Q: Which surface of the target does the binder cover?

A: The target is a putative quinol monooxygenase from Vibrio, and the site lies mostly toward the end of its chain, where a strand runs beside a helical stretch. Every structure and outcome here is a computer prediction, based on how a model rates the interface, rather than a measurement.

Q: The target's sequence is: MSEELTVLVDIHCTPSQFDSALKAVQKCAGLSRKEPGCLRYDVFTSSDYPSTITLVEKWINEVALSAHKEFKHYLDLQTTLERTIESITIEVTKQN

The starting design, an 89-residue minibinder, is: MSEAAREIVEVAEREGAEEVIDGFLTGDFFRPDEEAMRRVAELPEEAFGARAEETGPDRYRITMERRALRELREIRAELERRARRRAAR

Here is the predicted structure of the unmutated complex.
């Protein structure tokens, strides 16, 4: 039996590309929320951390997260991020 | 594919660290054993543009620079091609 996964993502954008990256992230988030097994997909920004986008995701199991990474909206986001970010940090945590 | 990326492919295949490269690309870091994760953490960070930091038991924080996102995809594709050739024997 697989367990729920929490994914925390920090996206550090090139400042001039922040609006473009945020638009792509919001489009991906809208489509991701419709996926079977997507429990949460929230997008955050903060004036304390300019040019940074934070994602909080939750998936019902490993299969759902793996399937997410094959969708067009995921792949399109990855392509955009390659052109718009300086770095990205990802942490995946299982819940028992 | 850059020369550094080719070198990483050779190290990953030789050391049996292919699963950890796939983990970077898929975000599934719960399958590789601790030894495999340790080997990947020893790869040259400046040549690869990515690193893994252990934050708890079987929990890793992955940081990737822009260049690493493209190169990891190329590295995985090459490792998959090599695995297909091995399976065909």
């Amino acid at each position: 039996m697989s367990e729920e996964l929490t994914v925390l993502v920090d996206i550090h954008c090139t400042p001039s590309q922040f609006d473009s990256a945020l638009k792509a992230v919001q489009k991906c988030a809208g489509l991701s929320r419709k996926e079977p097994g997507c429990l949460r997909y929230d997008v955050f920004t903060s004036s304390d951390y300019p040019s940074t986008i934070t994602l909080v995701e939750k998936w019902i199991n490993e299969v759902a997260l793996s399937a997410h990474k094959e969708f067009k909206h995921y792949l399109d986001l990855q392509t955009t991020l390659e052109r718009t970010i300086e770095s990205i940090t990802i942490e995946v945590t299982k819940q028992n | 594919m850059s020369e550094a990326a080719r070198e990483i492919v050779e190290v990953a295949e030789r050391e049996g660290a292919e699963e950890v490269i796939d983990g970077f690309l898929t975000g599934d870091f719960f399958r590789p054993d601790e030894e495999a994760m340790r080997r990947v953490a020893e790869l040259p960070e400046e040549a690869f543009g990515a690193r893994a930091e252990e934050t708890g038991p079987d929990r890793y924080r992955i940081t990737m620079e822009r260049r690493a996102l493209r190169e990891l995809r190329e590295i995985r594709a090459e490792l998959e091609r090599r695995a297909r050739r091995r399976a065909a024997r």

Round one changes the binder's phenylalanine 29 to proline, alanine 68 to glycine and leucine 69 to phenylalanine. What happens?

A: Phe29 is in a loop and the others are in helix 4. Their contacts are unknown, because the start, our working design until something beats it, cannot be placed reliably on the target. The edits are expected to reduce affinity. Placement stays uncertain, so no single edit can be blamed.

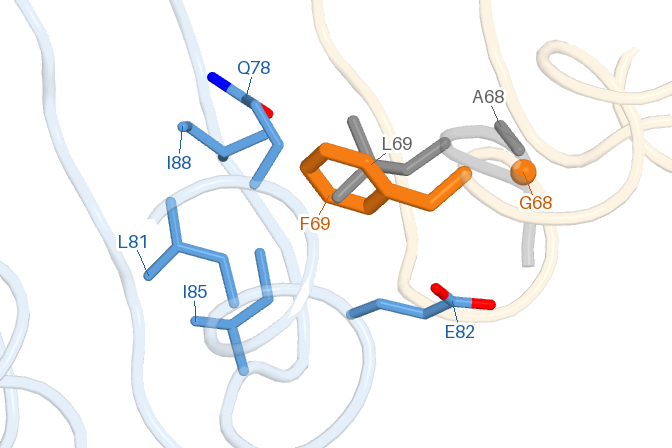
Leucine 69 to phenylalanine and alanine 68 to glycine, with old side chains gray, new ones orange, and target residues including Leu81, Glu82 and Ile85 blue. These views use one predicted model apiece and draw its polar contacts as dashes; the text counts only contacts that most of the models share.

Q: What about arginine 61 to serine with isoleucine 62 to lysine?

A: These are neighbors in binder strand 2, with no known partners. Together the edits are predicted to destabilize the complex, and no dependable pose emerges to explain why.

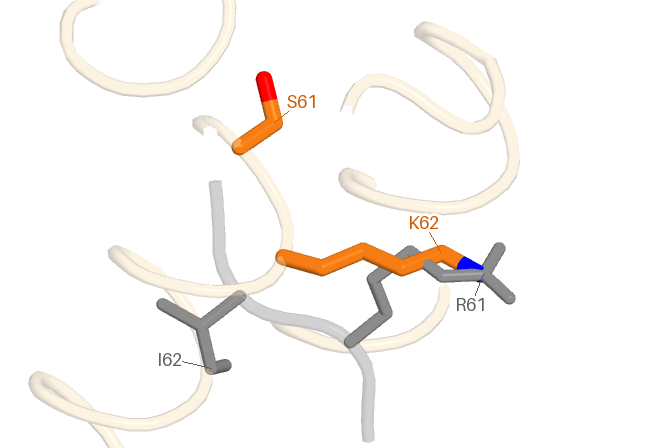
Arginine 61 to serine and isoleucine 62 to lysine, with the old binder overlaid on the new pose and no target residue close enough to draw.

Q: And aspartate 28 to asparagine with tyrosine 60 to aspartate?

A: The binder's Asp28 lies in a loop and Tyr60 in strand 2, their contacts unresolved. This pair is expected to reduce affinity. The pose remains unclear, though aspartate generally suits strands poorly, which may contribute.

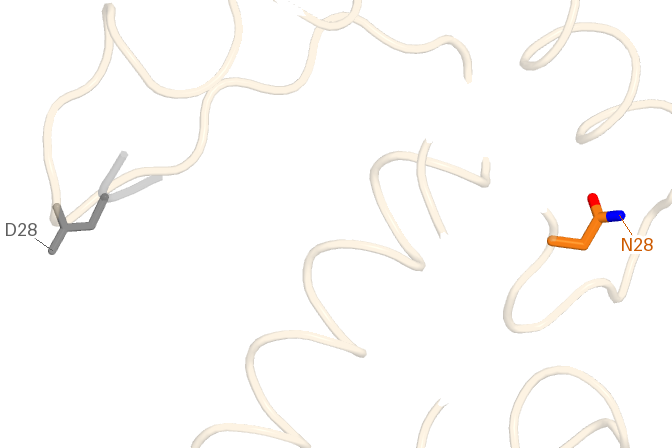
Aspartate 28 to asparagine, with the old binder laid onto the new pose and no target residue within drawing range.

Q: Round four takes leucine 25 to methionine, arginine 59 to valine and isoleucine 62 to leucine. How does it fare?

A: The first is in binder helix 2 and the others in strand 2, all without assignable partners. The combination is predicted to destabilize the complex. There are no trustworthy contacts to supply a reason.

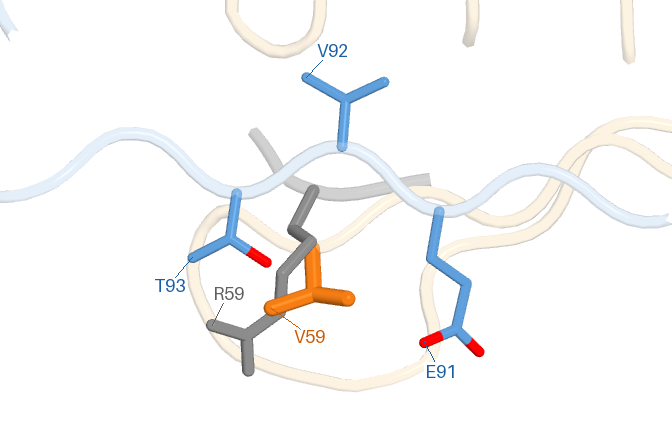
Arginine 59 to valine, beside the target's Glu91, Val92 and Thr93.

Q: What comes of threonine 26 to glutamine and threonine 55 to aspartate?

A: The threonines belong to binder helix 2 and strand 1, and what they touch is uncertain. Replacing both is expected to reduce affinity. With the binder still unplaced, the cause stays open.

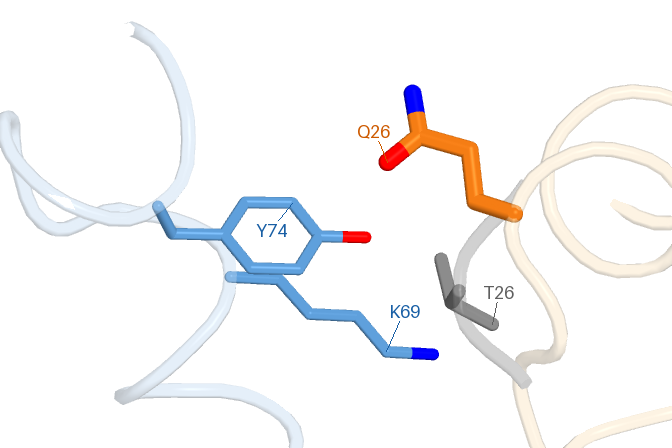
Threonine 26 to glutamine, near the target's Lys69 and Tyr74.

Q: How about arginine 61 to histidine with isoleucine 62 to tyrosine?

A: Again, these strand 2 residues have no established contacts. The two ring-bearing replacements are predicted to destabilize the complex, and the modelled arrangement is too doubtful to interpret.

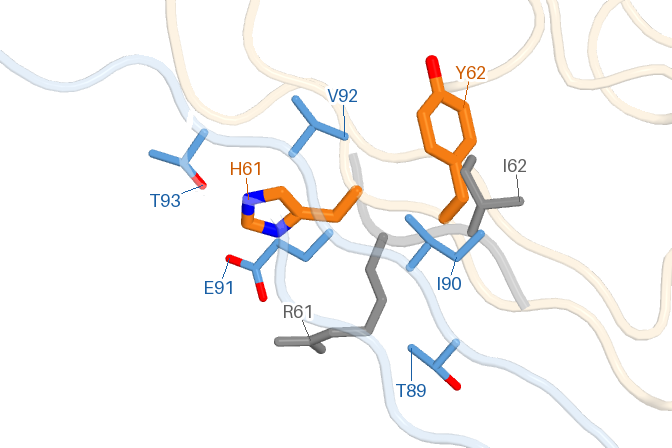
Arginine 61 to histidine and isoleucine 62 to tyrosine, along target residues Thr89 through Thr93.

Q: And arginine 61 to asparagine alone?

A: The arginine's partners are still unknown, and the edit is expected to reduce affinity. No firm pose results, but a lone edit does suggest that arginine's length or charge is useful here.

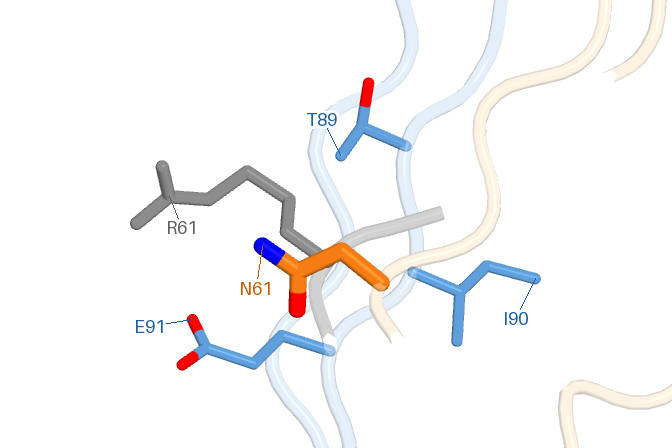
Arginine 61 to asparagine, with the target's Thr89, Ile90 and Glu91.

Q: Round eight is arginine 66 to methionine. What does that do?

A: Arg66 sits in binder helix 4, its contacts undetermined. Methionine is predicted to destabilize the complex. It keeps a long side chain and drops the charge, but without a credible pose the reason is unclear.

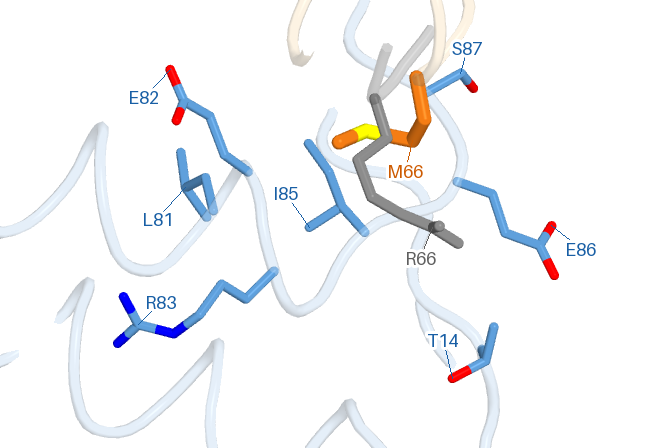
Arginine 66 to methionine, among target residues including Arg83, Ile85 and Glu86.

Q: What about methionine 64 to tryptophan?

A: Met64 is in binder strand 2, also without known partners. Predicted affinity is essentially unchanged, so the start remains the working design. The tryptophan does rest against the target's Ile88, and their backbones share a hydrogen bond. Such a bond needs no particular side chain, so the larger ring may add little.

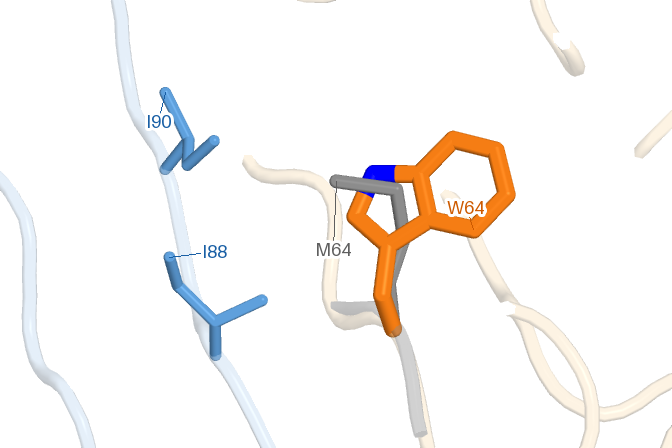
Methionine 64 to tryptophan, next to the target's Ile88 and Ile90.

Q: Round ten combines alanine 17 to valine, threonine 55 to leucine and glutamate 65 to serine. What follows?

A: They sit in a binder loop, strand 1 and strand 2, respectively, with no reliable prior contacts. The trio is expected to enhance affinity greatly, and this becomes the working design.

Leu55 lies against the target's Glu91, Ser65 only grazes the target's Glu86 and Ser87, and Val17 makes no lasting contact. Removing a negative charge near Glu86 may ease repulsion, and leucine may add packing, but the credit cannot be divided.

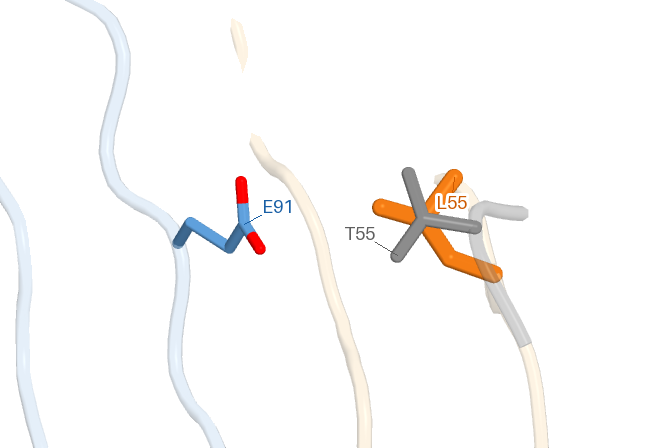
Threonine 55 to leucine, beside the target's Glu91.

Q: What does leucine 69 to phenylalanine do on that background?

A: Leu69, in binder helix 4, touches the target's Leu81 and Glu82. The edit is predicted to stabilize the complex and is carried forward. The ring keeps both partners and also reaches the target's Gln78, Ile85 and Ile88, probably filling this partly hydrophobic patch more completely. The same edit is part of the losing first round, so its benefit apparently depends on the rest of the sequence.

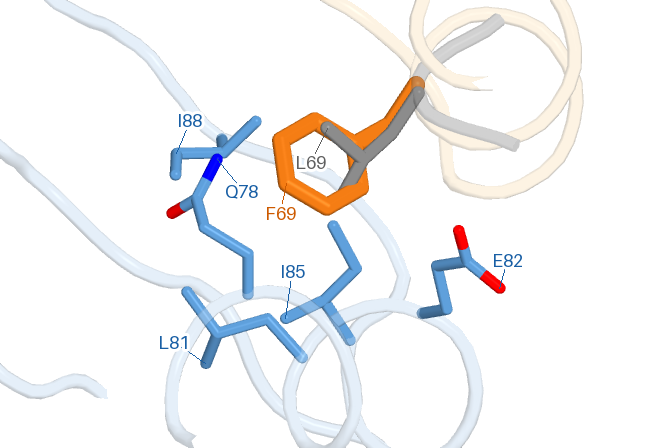
Leucine 69 to phenylalanine, with the target's Gln78, Leu81, Glu82, Ile85 and Ile88.

Q: And isoleucine 62 to valine with arginine 73 to leucine?

A: Ile62, in binder strand 2, shares a backbone hydrogen bond with the target's Ile90. Arg73, in helix 4, meets a target helix, leaning on Gln78, hydrogen bonding to Thr79 and forming a salt bridge with Glu82. The pair is expected to enhance affinity, and both edits join the working design.

Val62 keeps the backbone bond and now nestles against Ile90, while Leu73 lies across Gln78 and Glu82. Elsewhere, the binder's Asp22 and Phe30 gain contact with the target's Lys69 and Val92, respectively, and its Asp58 gains a backbone bond to the target's Lys94, although Leu55 eases off the target's Glu91. A closer overall fit may outweigh the lost polar bonds, but neither edit is tested alone.

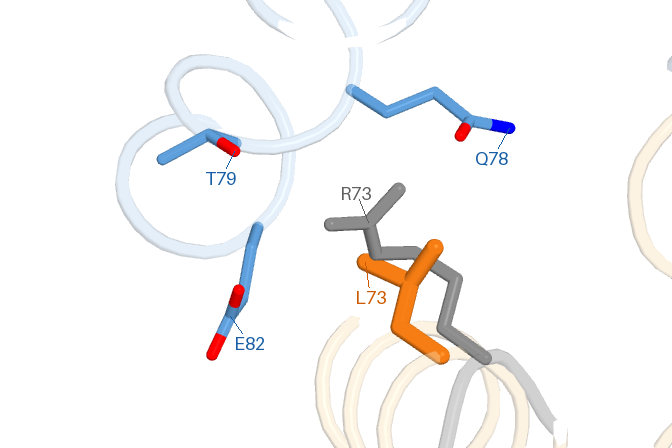
Arginine 73 to leucine, near the target's Gln78, Thr79 and Glu82.

Q: Round thirteen takes leucine 55 to tyrosine and arginine 70 to isoleucine. How does it compare?

A: Leu55, in binder strand 1, just brushes the target's Glu91. Arg70, in helix 4, lies against the target's Glu82 and forms a salt bridge with it. These edits are predicted to destabilize the complex severely and are not kept.

Tyr55 touches and hydrogen bonds to Glu91, while Ile70 still meets Glu82 but cannot pair with its charge. The binder's Asp28 gains contact with the target's Leu65, but its Asp22, Asp58 and Arg59 lose interactions with the target's Lys69, Asn96 and Glu91, respectively. The missing salt bridge is a plausible cause, though the bulkier tyrosine could also disturb the fit.

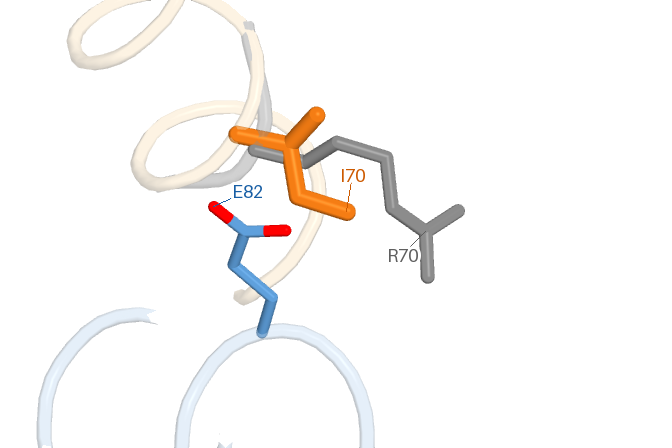
Arginine 70 to isoleucine, beside the target's Glu82.

Q: What about valine 11 to leucine, glycine 23 to leucine and glutamate 54 to glutamine?

A: They occupy binder helix 1, helix 2 and strand 1, and none touches the target consistently. The set is expected to reduce affinity sharply. The binder can no longer be placed reliably, so contacts offer no explanation. Larger side chains may crowd its own fold.

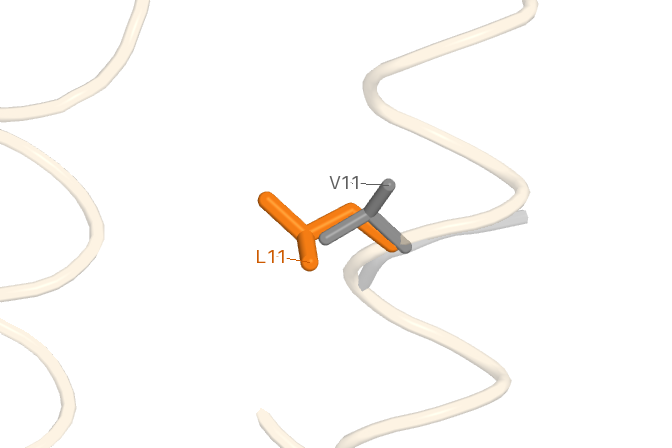
Valine 11 to leucine, with no target residue near enough to show.

Q: What happens with arginine 61 to alanine?

A: In the working design, Arg61 rests on the target's Thr89 and Glu91, forming a salt bridge with the latter. Alanine is predicted to destabilize the complex. It still touches Glu91 but loses both the bridge and Thr89. The binder's Leu55 settles back onto Glu91, while its Asp58 loses a hydrogen bond to the target's Asn96. Lost reach and charge probably explain the cost.

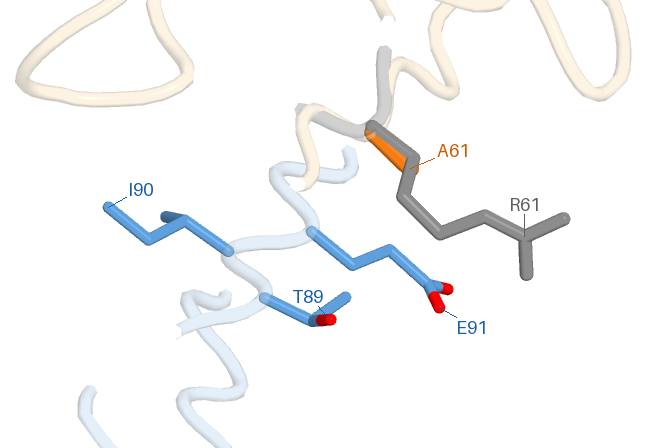
Arginine 61 to alanine, opposite the target's Thr89, Ile90 and Glu91.

Q: And arginine 61 to tryptophan?

A: The arginine starts with the same target partners, Thr89 and Glu91. This edit is also expected to reduce affinity. Tryptophan retains only Thr89. The binder's Thr63 gains contacts with the target's Ile88 and Thr89, while its Asp22 loses packing against the target's Lys69. Since small and large replacements both fall short, the positive charge seems to matter more than bulk.

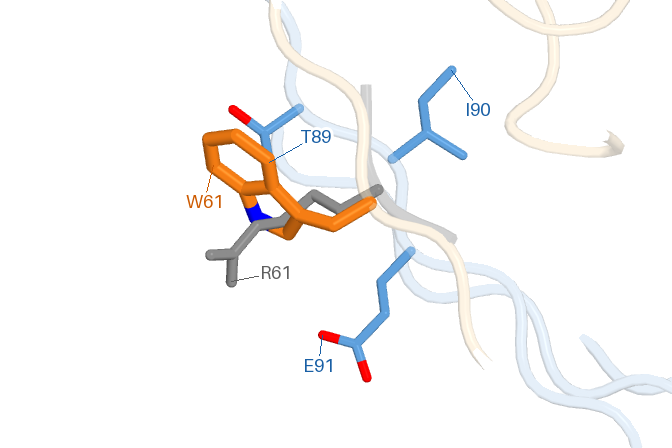
Arginine 61 to tryptophan, alongside the target's Thr89, Ile90 and Glu91.

Q: How does arginine 76 to threonine fare?

A: Arg76, in binder helix 4, hydrogen bonds to the target's Gln78. Shortening it is predicted to destabilize the complex, so arginine stays. Threonine makes no persistent contact, presumably because it cannot reach. The binder's Phe30 also slips off the target's Leu5 and Val92, and its Asp22 loses packing against the target's Lys69. New contacts from the binder's Asp28, Leu55 and Arg59 apparently do not compensate.

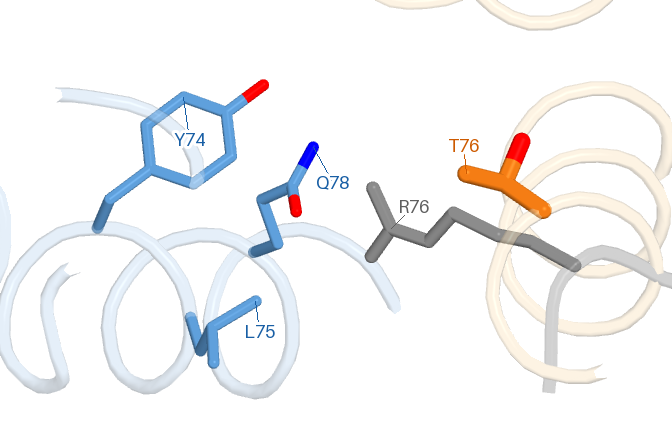
Arginine 76 to threonine, near the target's Tyr74, Leu75 and Gln78.

Q: What about threonine 26 to tryptophan with phenylalanine 69 to asparagine?

A: Thr26, in binder helix 2, touches the target's Lys69, and the binder's Phe69 covers the target's Gln78, Leu81, Glu82 and Ile85. The pair is expected to reduce affinity greatly, and no dependable pose remains. A small polar residue probably suits that patch poorly, but tryptophan could also crowd the interface, and the effects cannot be separated.

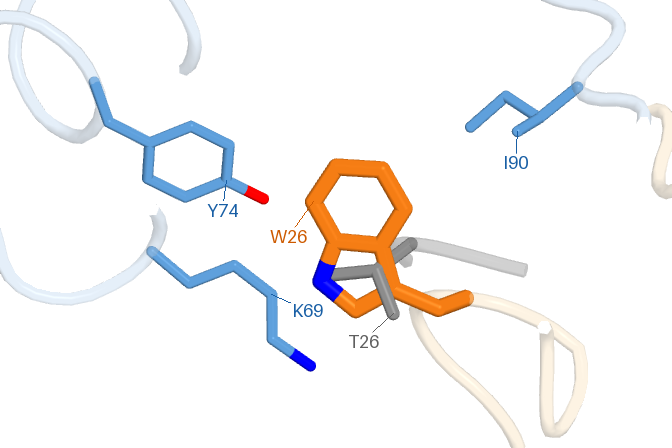
Threonine 26 to tryptophan, with the target's Lys69, Tyr74 and Ile90.

Q: Which design ranks best overall?

A: The working design from round twelve, which carries alanine 17 to valine, threonine 55 to leucine, isoleucine 62 to valine, glutamate 65 to serine, leucine 69 to phenylalanine and arginine 73 to leucine. Together these are expected to enhance affinity greatly over the start, and the interface is modelled with confidence.

Its sequence is: MSEAAREIVEVAEREGVEEVIDGFLTGDFFRPDEEAMRRVAELPEEAFGARAEELGPDRYRVTMSRRAFRELLEIRAELERRARRRAAR

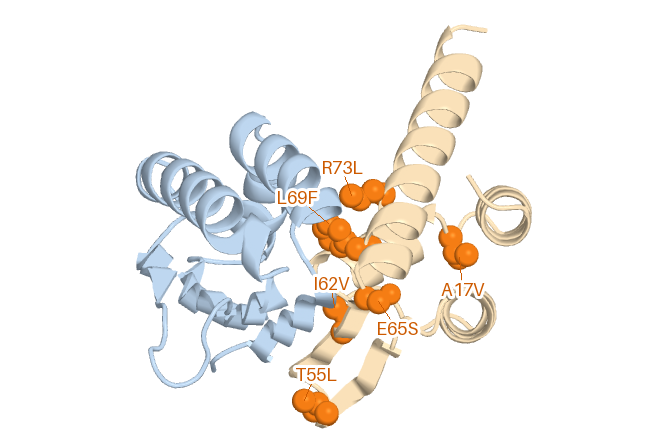
The whole final complex, with the target pale blue, the binder pale orange and side chains that differ from the start as orange spheres.

Q: So what does this target want from a binder?

A: The predictions favor a strand paired with the target's own, with backbone hydrogen bonds from binder residues 58, 60, 62 and 64 to the target's Lys94, Val92, Ile90 and Ile88. Along it, the binder's Arg59 and Arg61 offer positive charge to the target's Glu91, with the firmest evidence for Arg61.

On binder helix 4, they favor an aromatic ring at 69 against the target's Leu81 and Ile85, and a long hydrogen bond donor at 76 for the target's Gln78. The binder's Arg66, against the target's Arg83 and Ile85, also looks worth keeping. Valine at binder position 62, serine at 65, arginine at 70 and leucine at 73 have support only from combined edits. On the flank, the binder's Asp22 and Asp28 pair with the target's Lys69, and its Phe30 covers the target's Leu5 and Val92, though no edit isolates these.

The predictions argue against removing the charge at binder position 61 or shortening 76. More tentatively, they disfavor a small polar residue at 69, losing the salt bridge at 70, and adding bulk to helices 1 and 2.